Reshaping an antibody Fv against a Sporosarcina DinB-like protein

The antibody covered a stretch of helices, loops and a short strand on its target, a DinB-like domain-containing protein from Sporosarcina. The heavy chain lay over a helix and the loop following it, while the light chain ran along the strand. All structures and binding outcomes here were computed, and none was measured.

Target sequence: MGALQQFSMARGYTLGLVKRVDEQVWDAQPEGFSNTIRWNVGHIYSLTEDLLNRAMNDYPVDKLEWAEFFAPGTSPSTWPSTPPAKEELFAAMKDQGKRISQLTEQQLVHQLSTPISIGKFITMETAEEVLQFLTWHEGMHAGLIDGLLKVNK

Starting Fv: VH: QVQLQQPGAELVKPGASVKMSCKASGYDFTRSLLTWVKQRPGQGLEWIGDIWVGPGVTNYNEKFKSKATLTVDTSSSTAYMQLRSLTSEDSAVYYCARNAVGIPGGFYALGYWGQGTSVTVSS VL: DIVLTQSPVSLAVSLGQRATISCRASESNNPDFPSDMYWYQQKPGQAPKLLIYRTDKLASGIPARFSGSGSRTDFTLTIHPVEADDVATYYCQQNDGNVVTFGGGTKLEIK

Computed backbone of the complex, before any changes:
Amino acid sequence: MGALQQFSMARGYTLGLVKRVDEQVWDAQPEGFSNTIRWNVGHIYSLTEDLLNRAMNDYPVDKLEWAEFFAPGTSPSTWPSTPPAKEELFAAMKDQGKRISQLTEQQLVHQLSTPISIGKFITMETAEEVLQFLTWHEGMHAGLIDGLLKVNK
Amino acid sequence: QVQLQQPGAELVKPGASVKMSCKASGYDFTRSLLTWVKQRPGQGLEWIGDIWVGPGVTNYNEKFKSKATLTVDTSSSTAYMQLRSLTSEDSAVYYCARNAVGIPGGFYALGYWGQGTSVTVSS
Amino acid sequence: DIVLTQSPVSLAVSLGQRATISCRASESNNPDFPSDMYWYQQKPGQAPKLLIYRTDKLASGIPARFSGSGSRTDFTLTIHPVEADDVATYYCQQNDGNVVTFGGGTKLEIK
């Protein structure tokens, strides 16, 4: 239960930040930043969908086409068209948080048949370990979101 | 159906340039990442670079930054690669490829390939 | 850049038997990018064809006798049972979020 509690804390923090961002700040890209608030929110969502789909066979990937905008290796400069609206991203983040809050202990302790490795840093063998990584990952990007907010004040 | 049409062969002289095409059909050309791959006779596959078709943003293998230029013409749904200062080392088959879509985790997979352009550099 | 080393360079397998192709990757330093493997089949005179994406997923239309496995630096393509139609060269591929690299290839023949 600790992994779910920590993820919920991280998502709540992210949603609190995003809720307070004015529309004109969402796409601001100050010198020294490679990405925007909109990209960071989309990236948190898209990577969470991808890794949970890989960790649990029955986890559906919502907004599959968002990978074109937010997958690792993308940036605002690579966007093929108009990106998802702020309201759509916020609603998707809330929905994802709700779906994750419903994961059972049995789902979390399930062993992955194909472990997930992130570079040289970690190899994850259970869905719980994936959720713990996603909590860290969200915290890192939420920190970038907060930094972007502060620089644009 | 996704299709990538490439000319079959180009015969060129050393020191010259060649510009080859990759004509796309069956999908929204502007919503794709196109990748170019080199294969010398009897050898493996080598990544040249890619282009985000919509914004025209390129990403090159360092080995090819001074050799290749990737461009697009969205009005004709055609991507181009120009190779400059040709030598015998540039004699190869050159493929264009598009990422897989509509499947979870397929974004980085080269799901659709052209049939390749055989470039022969001869004196 | 991630260096991919395939082994063996070639193999001959009897019809109906198991073929095993290995791809070893150098370590990635990108903490934001999963270490997955992609596999392609190339028959003589043809373009490569996607077989396996995201390490263990079959591409559309690929028969279940192909499978992928592995994690981090050690990845495997398995063909079981081997059929005559499987005579080809097989390539592994990785993306580190910026650079794409391919393995040197493994030629499969029927003995």
């Amino acid at each position: 239960m600790g992994a779910l509690q920590q993820f919920s804390m991280a998502r709540g923090y992210t949603l609190g930040l995003v809720k307070r961002v004015d529309e004109q700040v969402w796409d601001a890209q100050p010198e020294g930043f490679s990405n925007t608030i909109r990209w960071n929110v989309g990236h948190i969502y898209s990577l969470t969908e991808d890794l949970l789909n890989r960790a649990m066979n029955d986890y559906p990937v919502d907004k599959l086409e968002w990978a074109e905008f937010f997958a690792p290796g993308t940036s605002p400069s690579t966007w093929p068209s108009t990106p998802p609206a702020k309201e759509e991203l916020f609603a998707a983040m809330k929905d994802q948080g709700k779906r994750i809050s419903q994961l059972t202990e049995q789902q979390l302790v399930h062993q992955l048949s194909t472990p997930i490795s992130i570079g040289k840093f970690i190899t994850m063998e259970t869905a719980e370990e994936v959720l713990q990584f996603l909590t860290w990952h969200e915290g890192m990007h939420a920190g970038l979101i907060d930094g972007l907010l502060k620089v644009n004040k | 159906q996704v299709q990538l049409q490439q000319p079959g062969a180009e015969l060129v002289k050393p020191g010259a340039s060649v510009k080859m095409s990759c004509k796309a059909s069956g999908y929204d050309f502007t919503r794709s990442l196109l990748t170019w791959v080199k294969q010398r006779p009897g050898q493996g596959l080598e990544w040249i670079g890619d282009i985000w078709v919509g914004p025209g943003v390129t990403n090159y293998n360092e080995k090819f930054k001074s050799k290749a230029t990737l461009t697009v013409d969205t009005s004709s749904s055609t991507a181009y690669m120009q190779l400059r200062s040709l030598t015998s080392e540039d004699s190869a088959v050159y493929y264009c490829a598009r990422n897989a879509v509509g499947i979870p985790g397929g974004f980085y997979a080269l799901g659709y390939w052209g049939q390749g352009t055989s470039v022969t550099v001869s004196s | 850049d991630i260096v991919l080393t395939q082994s063996p360079v070639s193999l001959a397998v009897s019809l109906g038997q198991r073929a095993t192709i290995s791809c070893r990757a150098s370590e990635s330093n990108n903490p934001d990018f999963p270490s997955d493997m992609y596999w392609y089949q190339q028959k003589p005179g043809q373009a490569p064809k996607l077989l396996i994406y995201r390490t263990d997923k079959l591409a559309s239309g690929i028969p279940a006798r192909f499978s992928g496995s592995g994690s981090r630096t050690d990845f495997t393509l398995t063909i079981h049972p081997v059929e005559a139609d499987d005579v080809a060269t097989y390539y592994c591929q990785q993306n580190d979020g910026n650079v794409v690299t391919f393995g040197g290839g493994t030629k499969l023949e029927i003995k």

Residues are numbered sequentially along each chain, not by an antibody convention. Each mutant was built from and compared with the current lead, initially the starting Fv.

The first mutant changed light-chain Thr55 to Tyr and Lys57 to Gln, and was predicted to be strongly deleterious. In CDR-L2, Thr55 had rested against target Thr114, while Lys57 only grazed target Asn57. The mutant had no reliable pose, so crowding by tyrosine remained a guess.

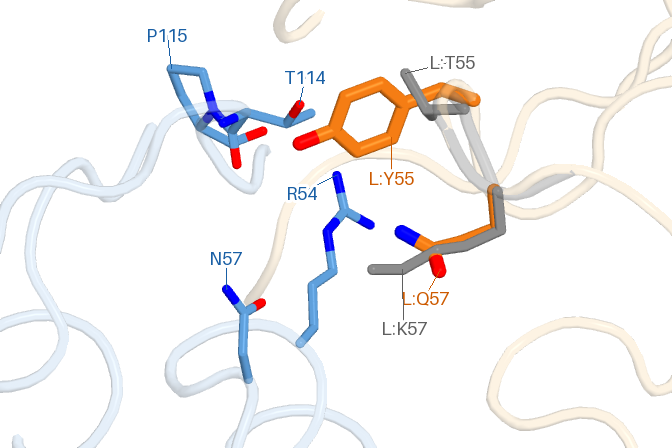
Light-chain Thr55 to Tyr and Lys57 to Gln, overlaid on the earlier pose near target Asn57 and Thr114, with old side chains gray, new ones orange and target residues blue. These views use one predicted model apiece and draw its polar contacts as dashes; the description keeps to bonds found in a majority of the models.

Heavy-chain Pro55 to Trp with light-chain Asp56 to Ser ranked far lower. Pro55, in CDR-H2, had nestled against target Thr78 and Trp79, and Asp56 had hydrogen-bonded to target Thr114. Extra bulk or a shortened polar side chain could have been responsible, but no dependable pose emerged.

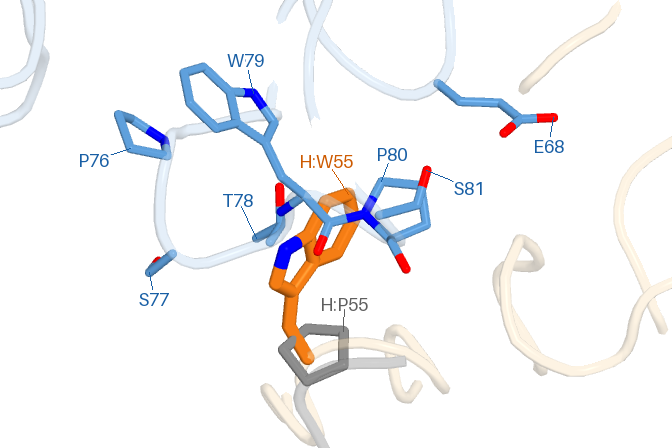
Heavy-chain Pro55 to Trp, overlaid on the earlier pose near target Thr78 and Trp79.

Swapping light-chain Asn29 to Phe and Pro31 to Val was predicted to be beneficial. In CDR-L1, Phe29 traded a hydrogen bond to target Lys120 for packing against target Phe121. Pro31 had leaned on Phe121, whereas Val31 reached target Ile118, Phe133, Trp136 and Met140. Light-chain Asp32 also gained contacts with target His43 and His141. Burying more hydrophobic surface plausibly helped, and the pair became the current lead.

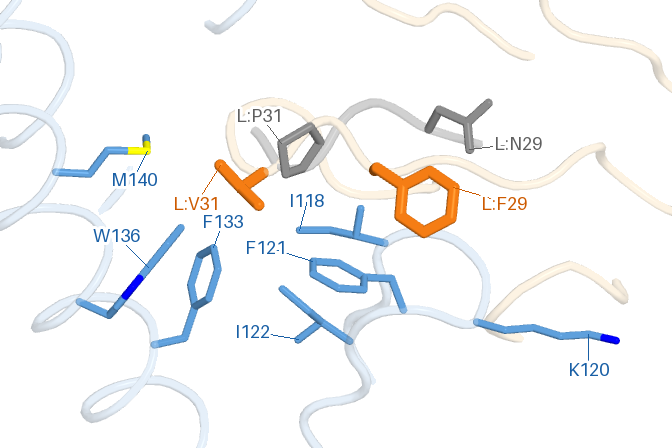
Light-chain Asn29 to Phe and Pro31 to Val, with target Ile118, Phe121, Phe133, Trp136 and Met140.

A mutant combining heavy-chain Pro55 to Gln, Gly102 to Asp and Tyr108 to Asn with light-chain Ser28 to Leu ranked much lower. Gln55 hydrogen-bonded to the backbone of target Pro76 and Trp79, and Leu28 met target Gly119 and Lys120, while position 102 stayed peripheral. However, Asn108 lost the tyrosine's packing and hydrogen bond to target Pro72, and light-chain Phe29 left target Phe121. These losses may have outweighed the gains.

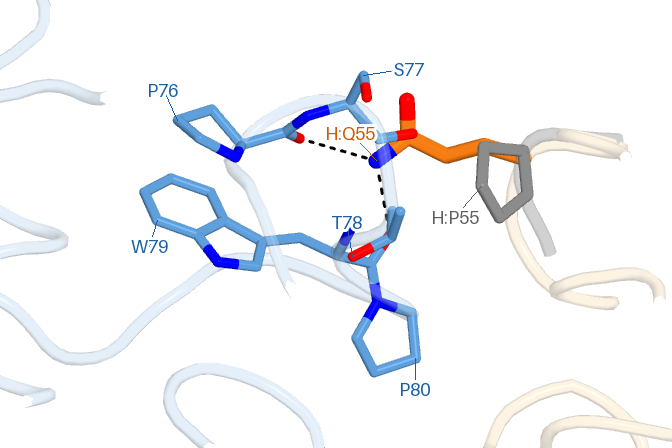
Heavy-chain Pro55 to Gln, with target Pro76, Ser77, Thr78 and Trp79.

Heavy-chain Pro104 to Ala, together with light-chain Ser35 to Gln, Asp36 to Thr and Asp56 to Leu, was predicted to be highly deleterious. Pro104 had contacted target Val61 and Leu64, and Ser35 had bonded to the strand backbone. The swaps also removed the carboxylates that engaged target Arg54 and Thr114. Without a trustworthy pose, their effects could not be separated.

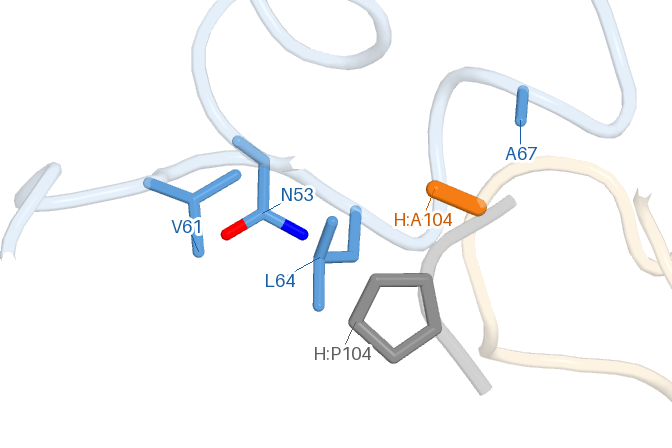
Heavy-chain Pro104 to Ala, with target Val61, Leu64 and Ala67.

Changing heavy-chain Ile103 to Val and light-chain Thr55 to Ala gave a far lower rank. Position 103, in CDR-H3, only brushed target Leu64 either way, while Ala55 lost contact with target Thr114. Light-chain Val31 and Asp32 also slipped from target Met140 and His43, respectively, suggesting that the disturbance spread to CDR-L1.

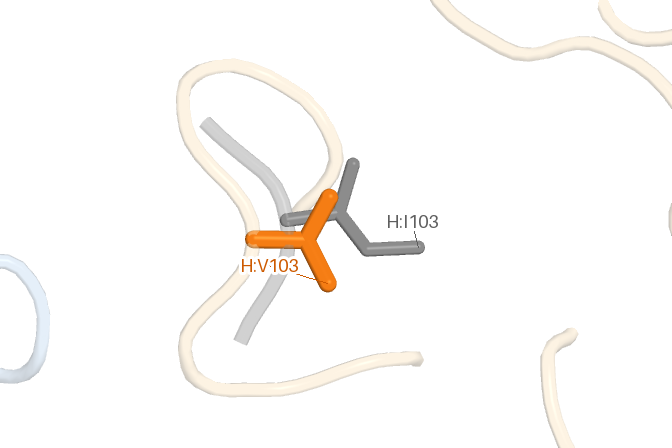
Heavy-chain Ile103 to Val, with no target residue near enough to draw.

Heavy-chain Val101 to Lys plus light-chain Ser35 to Asn was predicted to be neutral, and neither swap was retained. Lys101 formed a new salt bridge with target Glu68, but heavy-chain Arg31 lost its packing there, perhaps offsetting the gain. Asn35 preserved the serine's hydrogen bonds to the backbone of target Ser117 and Gly119.

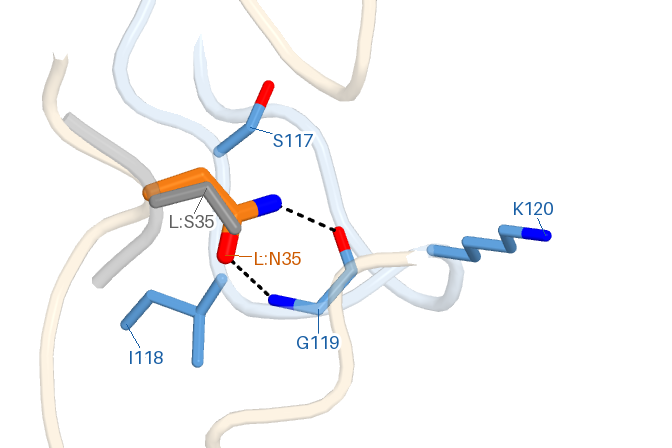
Light-chain Ser35 to Asn, with target Ser117, Ile118 and Gly119.

With light-chain Phe33 to Trp and Pro34 to Ala, the Fv ranked lower. The larger ring still lay against target Pro72, but Ala34 lacked the proline's snug contact with target Ile116. Light-chain Phe29 and Val31 also lost target Phe121 and Trp136, respectively, so the loop may have shifted off its hydrophobic seat.

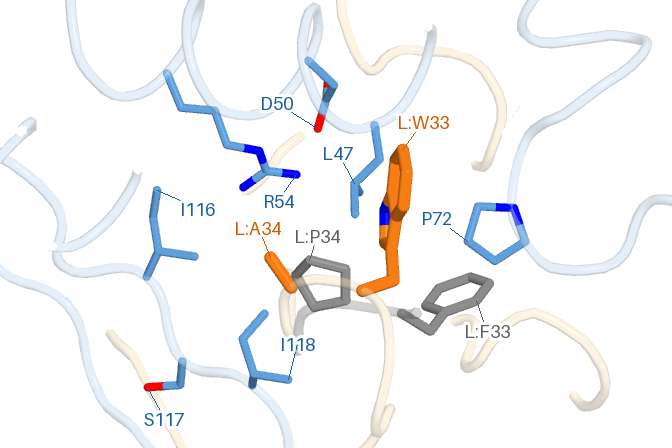
Light-chain Phe33 to Trp and Pro34 to Ala, with target Pro72, Ile116 and Ile118.

The heavy-chain swaps Trp52 to His and Pro104 to Phe were predicted to be deleterious. The smaller His52 kept target Thr78 but lost Thr74. Phe104 retained target Val61 and Leu64 and reached Glu49 and Asp50, acidic neighbors that may suit a nonpolar ring poorly. The light-chain contacts with target Phe121 and Trp136 disappeared again.

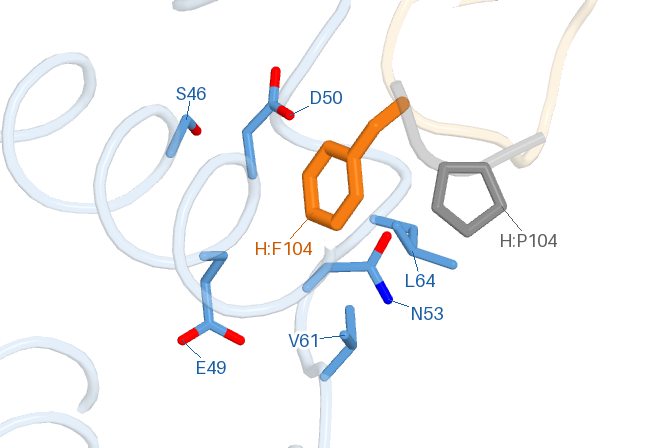
Heavy-chain Pro104 to Phe, with target Glu49, Asp50, Val61 and Leu64.

Pairing heavy-chain Gly102 to Pro with light-chain Ser28 to Asn lowered the rank. Position 102 remained at the fringe of target Leu64. Asn28 gained a hydrogen bond to the backbone of target Gly119, but light-chain Phe29 and Val31 lost target Phe121 and Met140, respectively. Exchanging hydrophobic packing for a polar contact may have been costly.

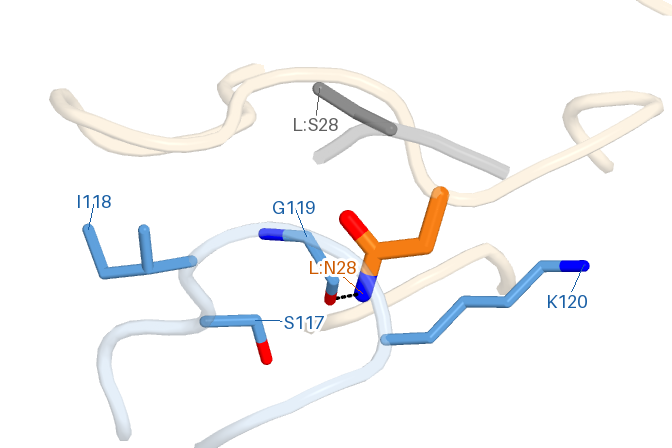
Light-chain Ser28 to Asn, with target Ser117, Gly119 and Lys120.

Heavy-chain Ile103 to Leu with light-chain Ser28 to Asp was predicted to be severely deleterious. Leu103 skimmed target Leu64 as isoleucine had, and Asp28, like serine, made only glancing contact with target Gly119. The contacts did not explain the drop.

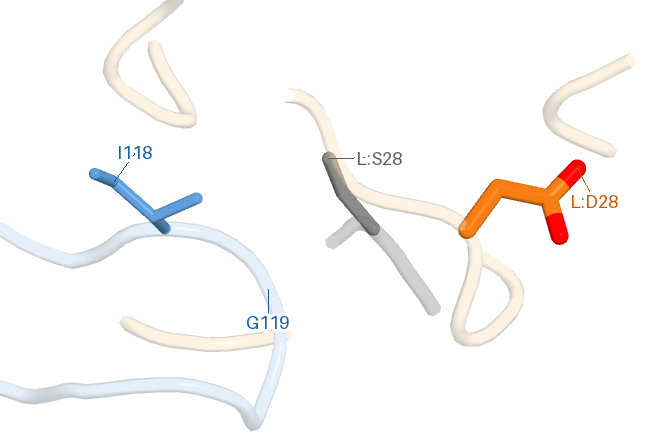
Light-chain Ser28 to Asp, with target Ile118 and Gly119.

The mutant carrying heavy-chain Ile103 to Val and light-chain Ser35 to Pro ranked far below the current lead. Val103 remained marginal. Pro35 touched target Ser117 but lost the hydrogen bonds to the backbone there and at Gly119. Proline has neither a backbone NH nor a polar side chain, which plausibly made it a poor partner for this strand.

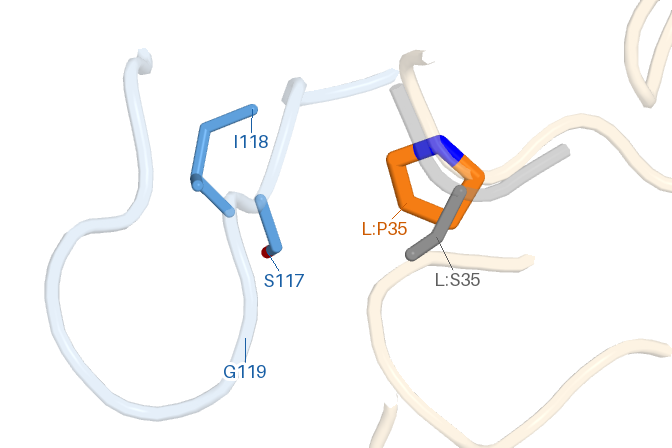
Light-chain Ser35 to Pro, with target Ser117, Ile118 and Gly119.

Heavy-chain Val53 to Pro and Ile103 to Leu, combined with light-chain Phe33 to Gln and Ser35 to Asn, ranked higher and became the current lead. Neither heavy-chain position gained firm contact, and Gln33 still rested on target Pro72. Asn35 kept its hydrogen bonds and now packed against target Ser117 and Gly119, while light-chain Ser28 and Asn30 paired backbones with target Lys120 and Gly119, respectively. This closer fit may have compensated for losses that included the salt bridge from light-chain Arg54 to target Asp50. No single swap could be credited.

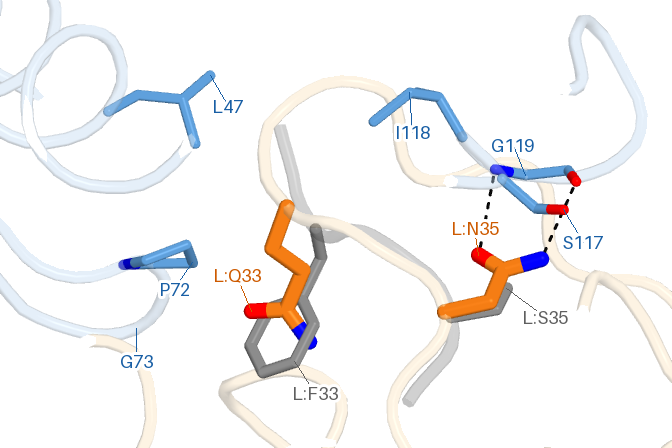
Light-chain Phe33 to Gln and Ser35 to Asn, with target Pro72, Ser117 and Gly119.

Heavy-chain Pro55 to Ser and Phe107 to Leu, with light-chain Ser28 to Asp and Phe29 to Trp, were predicted to be strongly deleterious. Ser55 loosened from target Thr78, and Leu107 failed to reproduce the ring's packing on target Ala67, Glu68 and Ala71. Asp28 still bonded to the backbone of target Lys120, but Trp29 lost its hold on that residue. Packing thus appeared to weaken on both chains.

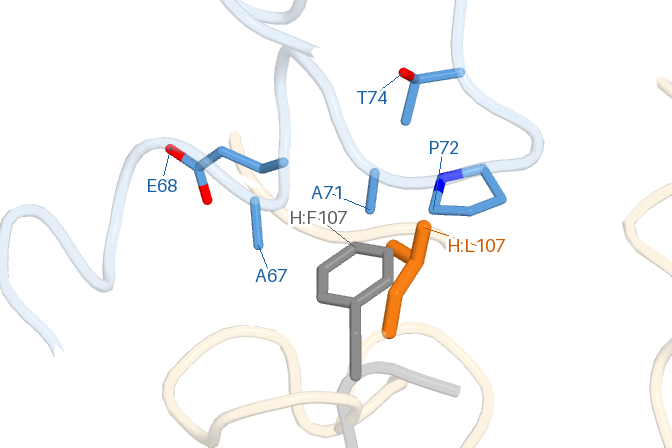
Heavy-chain Phe107 to Leu, with target Ala67, Glu68 and Ala71.

Swapping heavy-chain Thr30 to Val and light-chain Ser28 to Ala, Asp36 to Gly and Gly97 to Thr produced a much lower rank. Thr30 and Gly97 had been peripheral, whereas Ser28 had paired backbones with target Lys120 and Asp36 had formed a salt bridge with target Arg54. Losing that charge was a plausible cause, though no reliable pose was found.

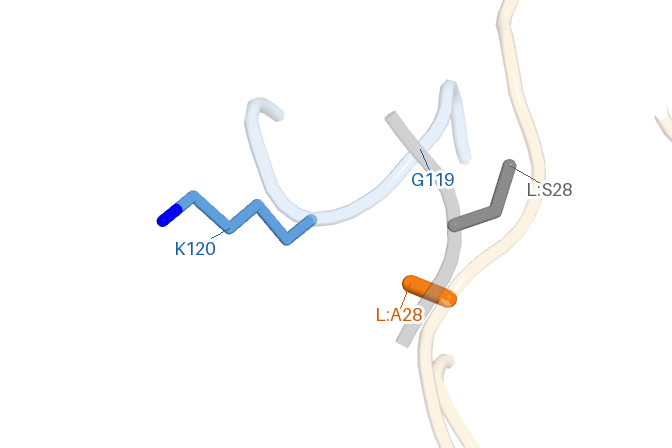
Light-chain Ser28 to Ala, overlaid on the earlier pose near target Gly119 and Lys120.

The best design carried heavy-chain Pro53 and Leu103 and light-chain Phe29, Val31, Gln33 and Asn35. It ranked above the starting Fv, with a confidently predicted interface.

Final Fv: VH: QVQLQQPGAELVKPGASVKMSCKASGYDFTRSLLTWVKQRPGQGLEWIGDIWPGPGVTNYNEKFKSKATLTVDTSSSTAYMQLRSLTSEDSAVYYCARNAVGLPGGFYALGYWGQGTSVTVSS VL: DIVLTQSPVSLAVSLGQRATISCRASESFNVDQPNDMYWYQQKPGQAPKLLIYRTDKLASGIPARFSGSGSRTDFTLTIHPVEADDVATYYCQQNDGNVVTFGGGTKLEIK

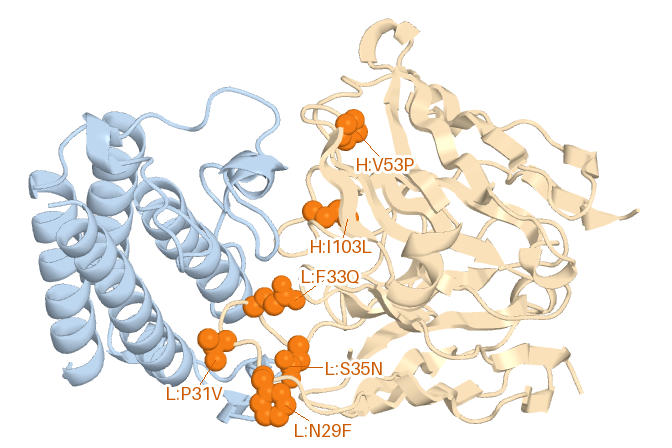
The final complex, with the target pale blue, the Fv pale orange and changed side chains as orange spheres.

The predictions favored a CDR-L1 that combined hydrophobic packing with backbone pairing. Light-chain Val31 supplied a compact nonpolar group against target Ile118, Phe121, Trp136 and Met140, with Phe29 alongside on target Lys120. Light-chain Ser28, Asn30 and Asn35 bonded to the target backbone from Ser117 to Lys120. Acidic side chains suited light-chain positions 32, 36 and 56, facing the target's histidines, Arg54 and Thr114, respectively. On the heavy chain, the favored design kept aromatics at 52, 107 and 108 over the target surface from Ala67 to Thr78, prolines at 55 and 104, and Arg31 opposite target Glu68.

Although these lessons came from combined swaps, the predictions argued against proline at light-chain 35, against replacing light-chain Ser28, Asp36 or Asp56, and against shrinking the heavy-chain aromatics. New polar contacts did not pay when the hydrophobic packing of CDR-L1 was lost.